User: What is the target, and where does the binder sit on it? The binder is a 70-residue minibinder.

Target sequence: MLTIKNYASKLGAVAILLGVTFAACKDDDAPASPTLRSKEFKLIKAISLTDSTQIGTVKLSENLDSSVNLSLTLSKTTKDTAHKVYVIYGVAATPLTDTIFKGNLTGTGASASVDIWKNLKTVTVNGQVRNFRYDSALAISAFAKVRFSAAKDSVIAIGNILKSAK

Starting binder: NDNYSNMTAAEQVPYAEELLRLAREKGMSQKIIRELERIIRKLKALPPDARPDADDIIIAIFIAREIEAQ

Predicted complex (target, then binder):
């Protein structure tokens, strides 16, 4: 049955996200504590086969209301340049095609940041609203990639994040 | 350290071929093997002094790191 099986396949991909959400619910039972969780992931200026010089950071953080922030910071940017930011499922070595985020980081000439997620508390899965928590985010296999601009497609920062970070 | 991302297509070929040899030797996933084979084919199709595709450069660098971590 094509429609039901195709829908089940889409539910399967979304169920991976839902399974992550259910696991995070167990971990999100903590009271409003003074110690909110956060985790940082390294972005590198990948120029050699062995040197992992860091050029930025992706930070996952938990808010008091259990919502999650994901932000990307570059240590150095080009002033007035729209750096293209991508968060893509999979790992950088074997990327998948589905994209979690596309956006711009406006360069300042110095350090600059963009919010990938801001106060994210729910996701819509196949028409249904589901909880999204800190541990839900950590179970996603993804990497972040930054291109210099729309006109110059050079990759200036990249790194595995969330579950793909090891 | 080498600056792989600044190498020309011709300069990258021997490194990509060595990565493929190592990936096969270490039994890396078929996804990694196919990515290296694709990258090598594209490199050999370019003029020797051309700059390779920016995404392929990054994929090769991260494949090298996956191989090293094995």
């Amino acid at each position: 049955m094509l429609t039901i099986k195709n829908y089940a396949s889409k539910l399967g991909a979304v169920a991976i996200l839902l399974g992550v959400t259910f696991a995070a619910c167990k971990d999100d039972d903590a009271p409003a504590s003074p110690t909110l969780r956060s985790k940082e992931f390294k972005l590198i200026k990948a120029i050699s086969l062995t040197d992992s010089t860091q050029i930025g950071t992706v930070k996952l953080s938990e808010n008091l209301d259990s919502s999650v922030n994901l932000s990307l910071t570059l240590s150095k940017t080009t002033k007035d340049t729209a750096h293209k930011v991508y968060v893509i499922y999979g790992v950088a070595a074997t990327p998948l095609t589905d994209t979690i985020f596309k956006g711009n980081l406006t360069g300042t000439g110095a350090s600059a940041s963009v919010d990938i997620w801001k106060n994210l508390k729910t996701v819509t899965v196949n028409g249904q609203v589901r909880n999204f928590r800190y541990d839900s985010a950590l179970a996603i296999s993804a990497f972040a990639k930054v291109r210099f601009s729309a006109a110059k497609d050079s990759v200036i920062a990249i790194g595995n994040i969330l579950k793909s970070a090891k | 350290n080498d600056n792989y991302s600044n190498m020309t297509a011709a300069e990258q070929v021997p490194y990509a071929e060595e990565l493929l040899r190592l990936a096969r030797e270490k039994g890396m996933s078929q996804k990694i093997i196919r990515e290296l084979e694709r990258i090598i084919r594209k490199l050999k199709a370019l003029p020797p002094d051309a700059r390779p595709d920016a995404d392929d450069i990054i994929i090769a660098i991260f494949i090298a790191r996956e191989i090293e971590a094995q």

Expert: The target is a DUF4906 domain-containing protein from Chitinophaga, possibly just one domain of it. Its site combines strand residues, including I44, K145, R147 and I158, with loops spanning A46 to S52, V91 to P95 and D153 to V155. All structures and binding effects here are computed, and none is measured.

The binder's third helix lays I58, I61 and F62 against the site, while its D55 forms salt bridges with target K145 and R147. Its N-terminal loop runs alongside target I47. Each binder mutant is compared with the best design so far, called the reference.

User: True or false: S5A is predicted to boost affinity.

Expert: True, predicted affinity rises greatly, and S5A is carried forward. In the N-terminal loop, serine and alanine both rest against target I47 and share a backbone hydrogen bond with it. Dropping the hydroxyl may suit that nonpolar neighbour. The contacts do not explain so large a gain, however, and binder R65 even loses a hydrogen bond to the backbone of target S48.

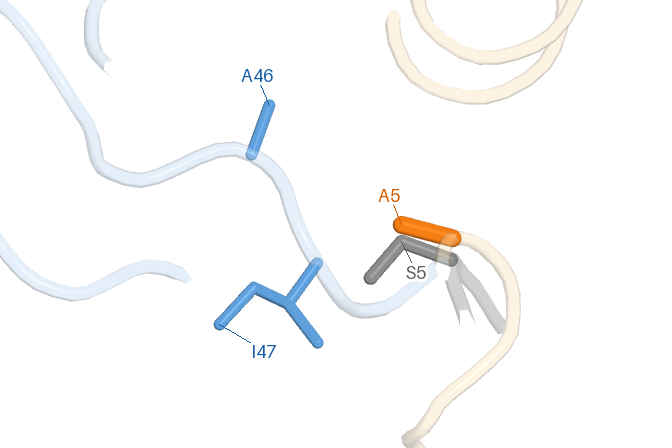
S5A is shown with the old side chain in gray, the new one in orange, and target A46 and I47 in blue. In every panel, a dashed line is a polar contact in that particular model; a bond that most other predictions lack is treated as absent in the text.

User: Characterise the binding outcome of A64Q.

Expert: Predicted binding is severely impaired, so alanine stays. In the third helix it sits against target L49, which glutamine only grazes. The binder also loses a hydrogen bond from D2 to target S48 and a salt bridge from R51 to target D153. A longer, polar side chain probably fits poorly here.

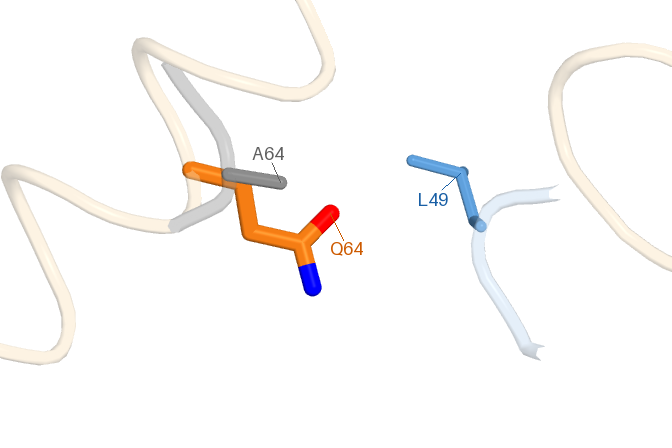
A64Q is shown beside target L49.

User: Does A64L gain or lose affinity against the reference?

Expert: It loses a great deal of predicted affinity and is set aside. Leucine keeps alanine's contact with target L49, so being nonpolar is not enough. Since both larger residues fare badly, limited room is the likely explanation.

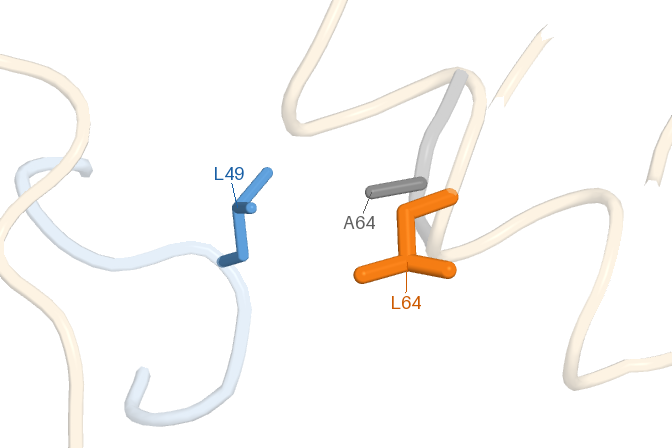
A64L is shown beside target L49.

User: Is complex formation favoured or disfavoured by R51N?

Expert: Neither; modelled formation is essentially unaffected, and the reference keeps arginine. This loop residue forms a salt bridge with target D153, whereas asparagine makes no lasting contact. That charge pair appears dispensable.

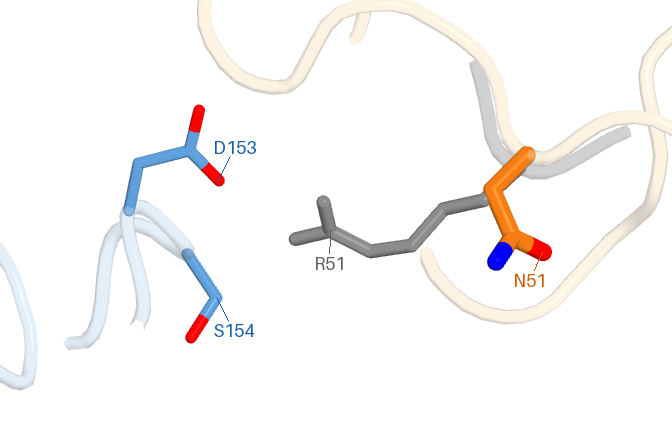
R51N is shown with target D153 and S154.

User: True or false: N6G would raise predicted affinity.

Expert: False; predicted affinity falls sharply, so asparagine stays. It only brushes target I47, and the mutant cannot be placed on the target with confidence, so its contacts are unknown. Glycine may make the N-terminal loop too flexible.

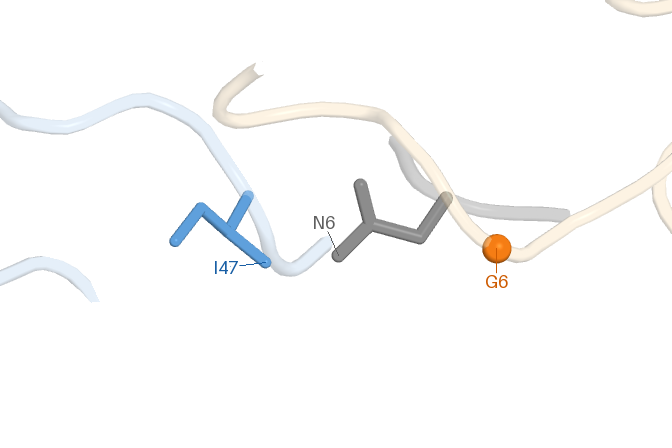
N6G is shown near target I47, with the mutant laid onto the earlier design's pose.

User: How would you characterise binding after I58A?

Expert: Predicted binding improves, and I58A joins the reference. Isoleucine in the third helix touches target V155 and I158, while alanine reaches only V155. Elsewhere, binder D2, F62 and R65 gain packing against target S48, N160 and S52, respectively. The smaller side chain may let the rest of the binder settle more closely.

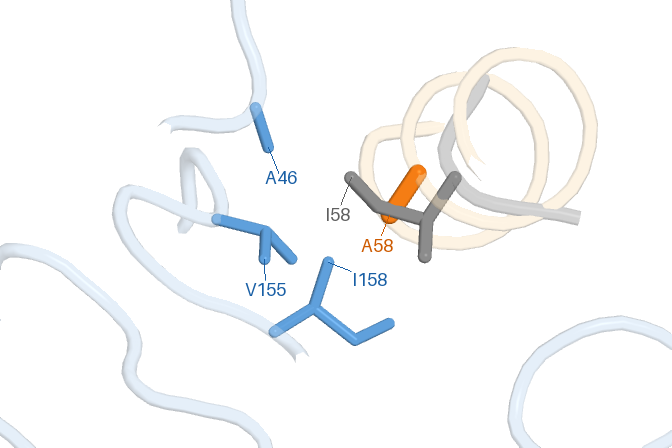
I58A is shown with target A46, V155 and I158.

User: Explain whether D2L gains or loses affinity.

Expert: It loses affinity in the prediction, so aspartate stays. From the N-terminal loop, aspartate hydrogen-bonds to target S48, T50 and the backbone of L49, and lies against S48 and L49. Leucine has only a backbone hydrogen bond to S48. A hydrocarbon side chain seems a poor match for these hydroxyl and backbone groups.

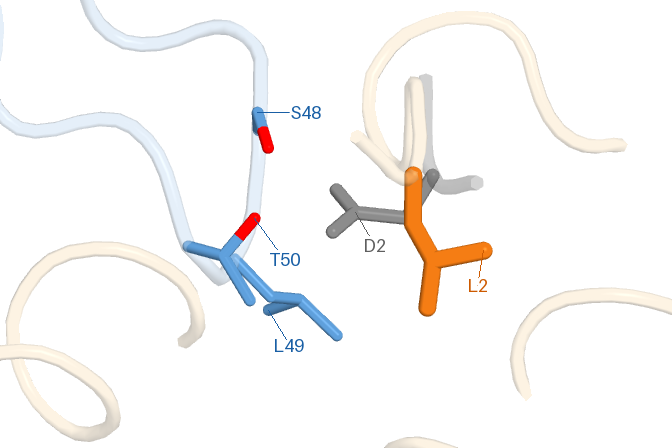
D2L is shown with target S48, L49 and T50.

User: Does E35F favour or disfavour complex formation?

Expert: Formation is predicted to be strongly disfavoured, and the mutation is dropped. Glutamate in the second helix only skims target A93 and P95. Phenylalanine finds no stable contact, and binder D2 stops packing against target S48. The ring gains no nonpolar partner, but these small changes leave the size of the loss unexplained.

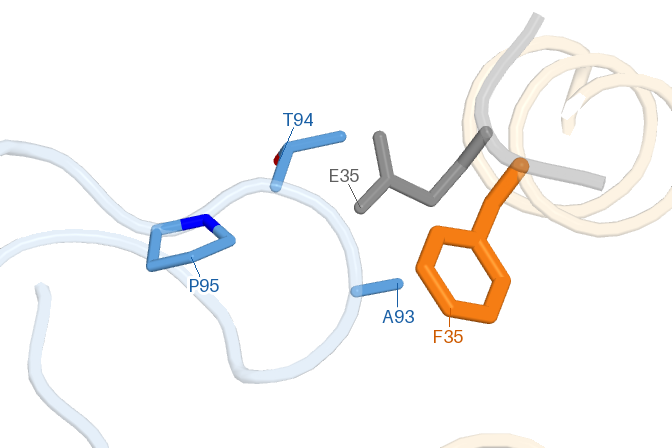
E35F is shown with target A93, T94 and P95.

User: True or false: Y4W is expected to boost affinity.

Expert: False; expected affinity drops steeply, so tyrosine stays. Both rings lie against target L49, but tryptophan loses the backbone hydrogen bond to target I47. Binder D2 and A64 also lose their contacts with that leucine. The larger ring may push the N-terminal loop out of alignment.

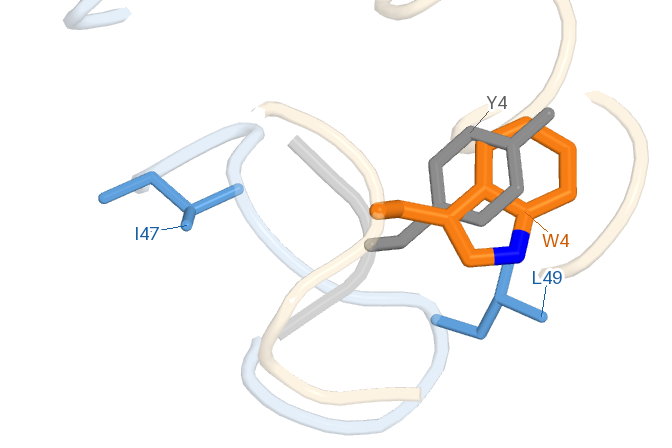
Y4W is shown with target I47 and L49.

User: Characterise the binding outcome of F62M.

Expert: Computed binding improves, and F62M is carried forward. From the third helix, phenylalanine contacts target I44, A92, I158, G159 and N160. Methionine keeps I44, A92 and I158, gives up G159 and N160, and adds A93. Its flexible, nonpolar chain may follow this hydrophobic patch better than a rigid ring.

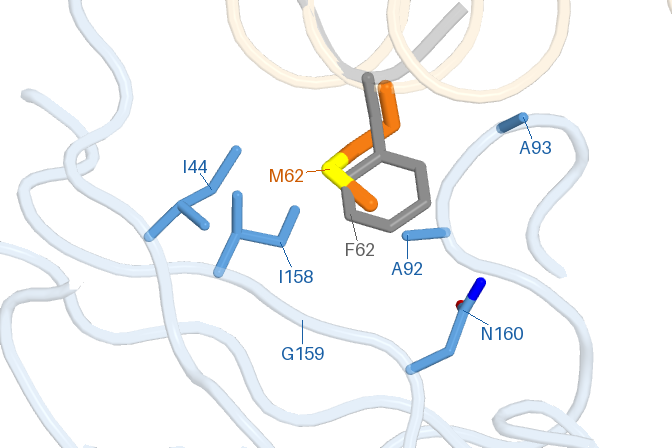
F62M is shown with target I44, A92, A93, I158, G159 and N160.

User: Does N3D gain or lose affinity against the reference?

Expert: It loses heavily in predicted affinity and is set aside. Either residue makes only glancing contact with target I47, yet the binder shifts. Its Y4 picks up target I47, F148 and I156, while its D2 loses hydrogen bonds and packing with target S48. A second negative charge next to D2 may rearrange the loop.

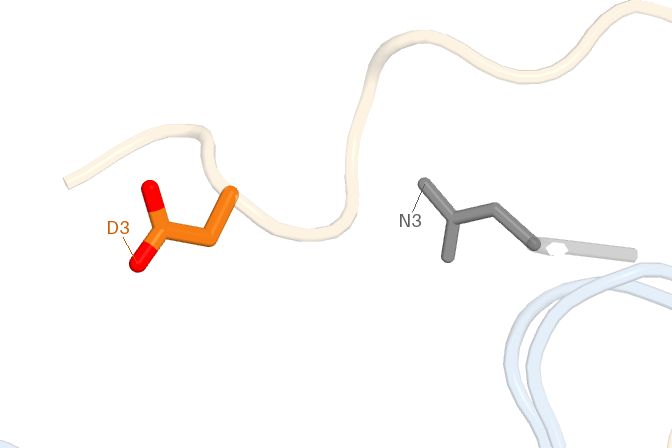
N3D is shown with the old binder laid onto the new pose and no target residue close enough to draw.

User: Is complex formation favoured or disfavoured by I32T?

Expert: It is strongly disfavoured in the model, so isoleucine stays. This second-helix residue scarcely reaches target T94, and threonine has no persistent contact. Binder R51 also loses a hydrogen bond to target S154. These contacts explain little; the smaller, more polar residue may instead weaken the binder's own packing.

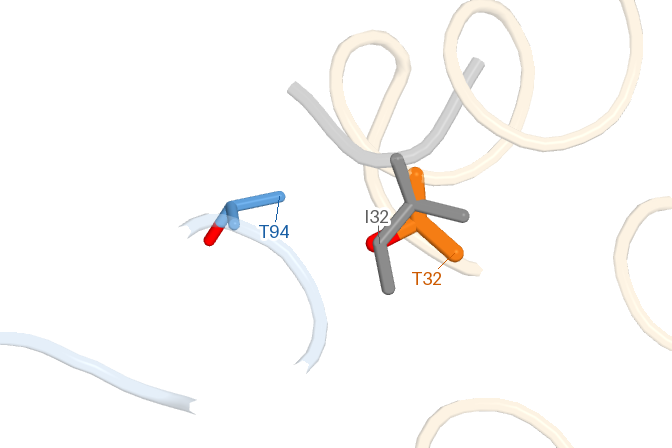
I32T is shown near target T94.

User: True or false: Y15H would increase modelled affinity.

Expert: False; modelled affinity stays about level, and the reference keeps tyrosine. From the first helix, both residues lean on target L49. The smaller histidine ring apparently covers it well enough.

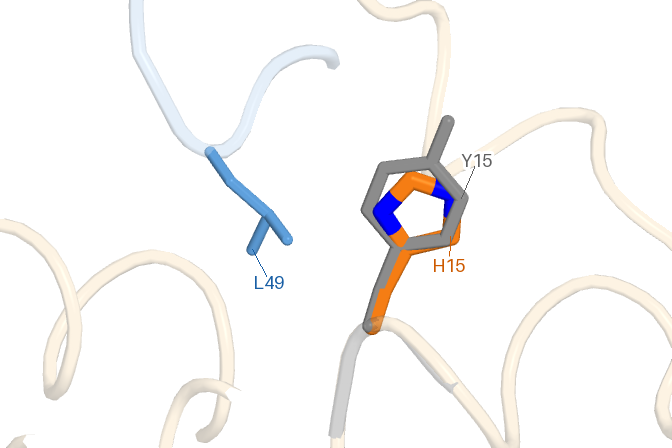
Y15H is shown beside target L49.

User: What is the binding outcome of D2H?

Expert: Predicted binding is greatly impaired, so aspartate stays. Its contacts with target S48, L49 and T50 vanish, and histidine holds on to nothing in their place. The binder shifts, breaking the backbone hydrogen bonds from its Y4 and A5 to target I47. New contacts, including binder M7 against target S48, apparently fail to compensate. A polar but largely uncharged ring seems no substitute for the acid.

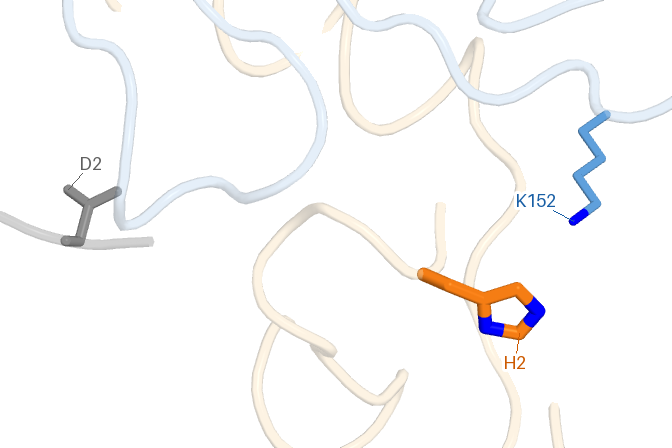
D2H is shown with target K152, with the old binder laid onto the new pose.

User: Explain whether Y4N gains or loses affinity.

Expert: It suffers a large loss of computed affinity and is dropped. Asparagine keeps neither tyrosine's packing against target L49 nor its backbone hydrogen bond to target I47. The binder moves, bringing its Q12 onto target L49 and pulling its D2 off target S48. Together with Y4W, this suggests that a ring of tyrosine's size helps position the loop's backbone.

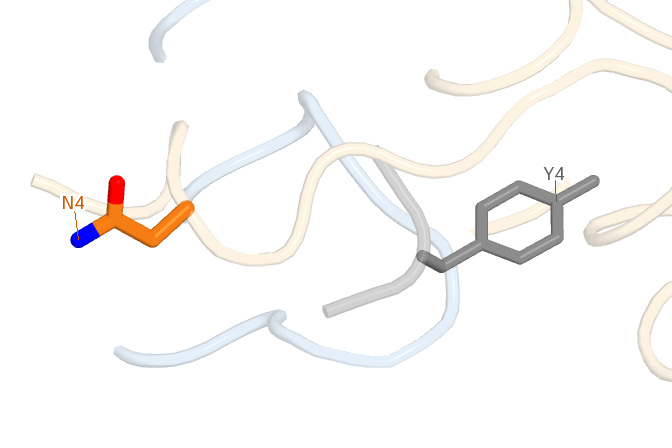
Y4N is shown with the old binder laid onto the new pose and no target residue near enough to draw.

User: Does E35G favour or disfavour complex formation?

Expert: Neither; predicted formation is about the same, and the reference stands. Glutamate only skims target A93, T94 and P95, and glycine makes no lasting contact. The side chain seems to contribute little to the interface.

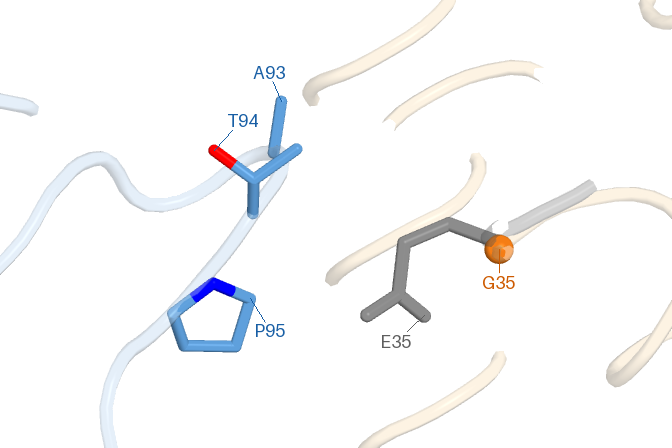
E35G is shown with target A93, T94 and P95.

User: True or false: E35K is predicted to boost affinity.

Expert: False; predicted affinity is roughly level, so glutamate stays. Of the target residues glutamate brushes, lysine grazes only A93. Removing and reversing the charge are both tolerated, which suggests that the E35F penalty comes from the bulky, hydrophobic ring.

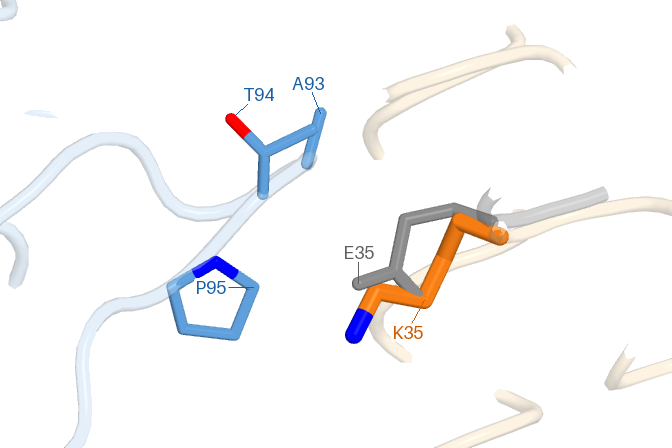
E35K is shown with target A93, T94 and P95.

User: Characterise the binding outcome of D2E.

Expert: Predicted binding is essentially unchanged, and the reference keeps aspartate. Glutamate touches target S48, L49 and T50 only lightly, without aspartate's hydrogen bonds. Since leucine and histidine both fare worse, the negative charge may matter more than those particular bonds.

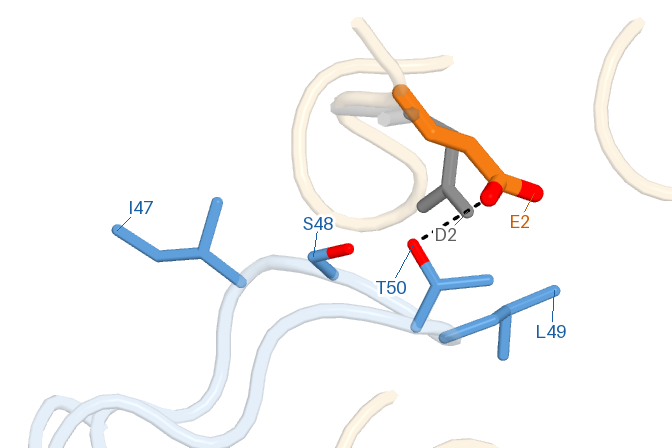
D2E is shown with target I47, S48, L49 and T50.

User: Which design ranks best overall?

Expert: The one carrying S5A, I58A and F62M. Its predicted binding is far better than that of the start, and its interface is modelled with confidence.

Its sequence: NDNYANMTAAEQVPYAEELLRLAREKGMSQKIIRELERIIRKLKALPPDARPDADDIAIAIMIAREIEAQ

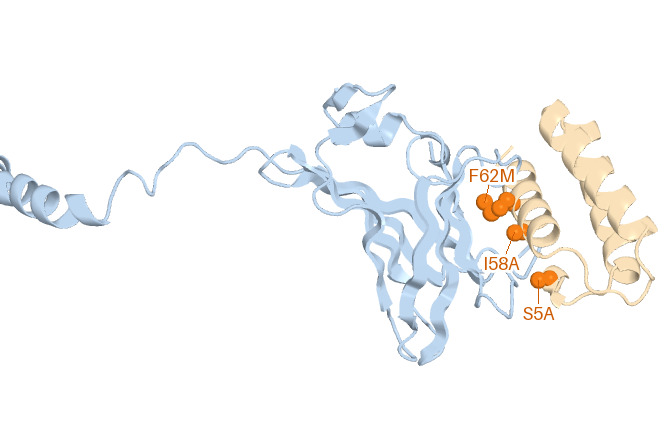
The whole final complex is shown with the target in pale blue, the binder in pale orange, and the side chains changed by S5A, I58A and F62M as orange spheres.

User: What does this target want from a binder?

Expert: The predictions favour a binder that holds the target loop around I47 and L49 with both its N-terminal loop and its helices. In the binder's loop, they favour an acid at position 2, tyrosine at 4 and alanine at 5, with the last two pairing their backbones with target I47. Binder Y15, L19 and A64 also gather around target L49. Position 15 accepts histidine, while 64 does best small.

Along the third helix, the predictions favour alanine at 58 against target V155 and flexible, nonpolar methionine at 62 against target I44, A92, A93 and I158. Binder I59, I61, I63 and R65 add packing, and D55 pairs with target K145 and R147, though no mutant tests those positions. The salt bridge from binder R51 appears optional.

The changes predicted to harm binding are larger residues at binder position 64, leucine or histidine at 2, tryptophan or asparagine at 4, and phenylalanine at 35. The predictions also favour keeping binder N3, I32 and N6, which hardly touch the target but may hold the contacting residues in place.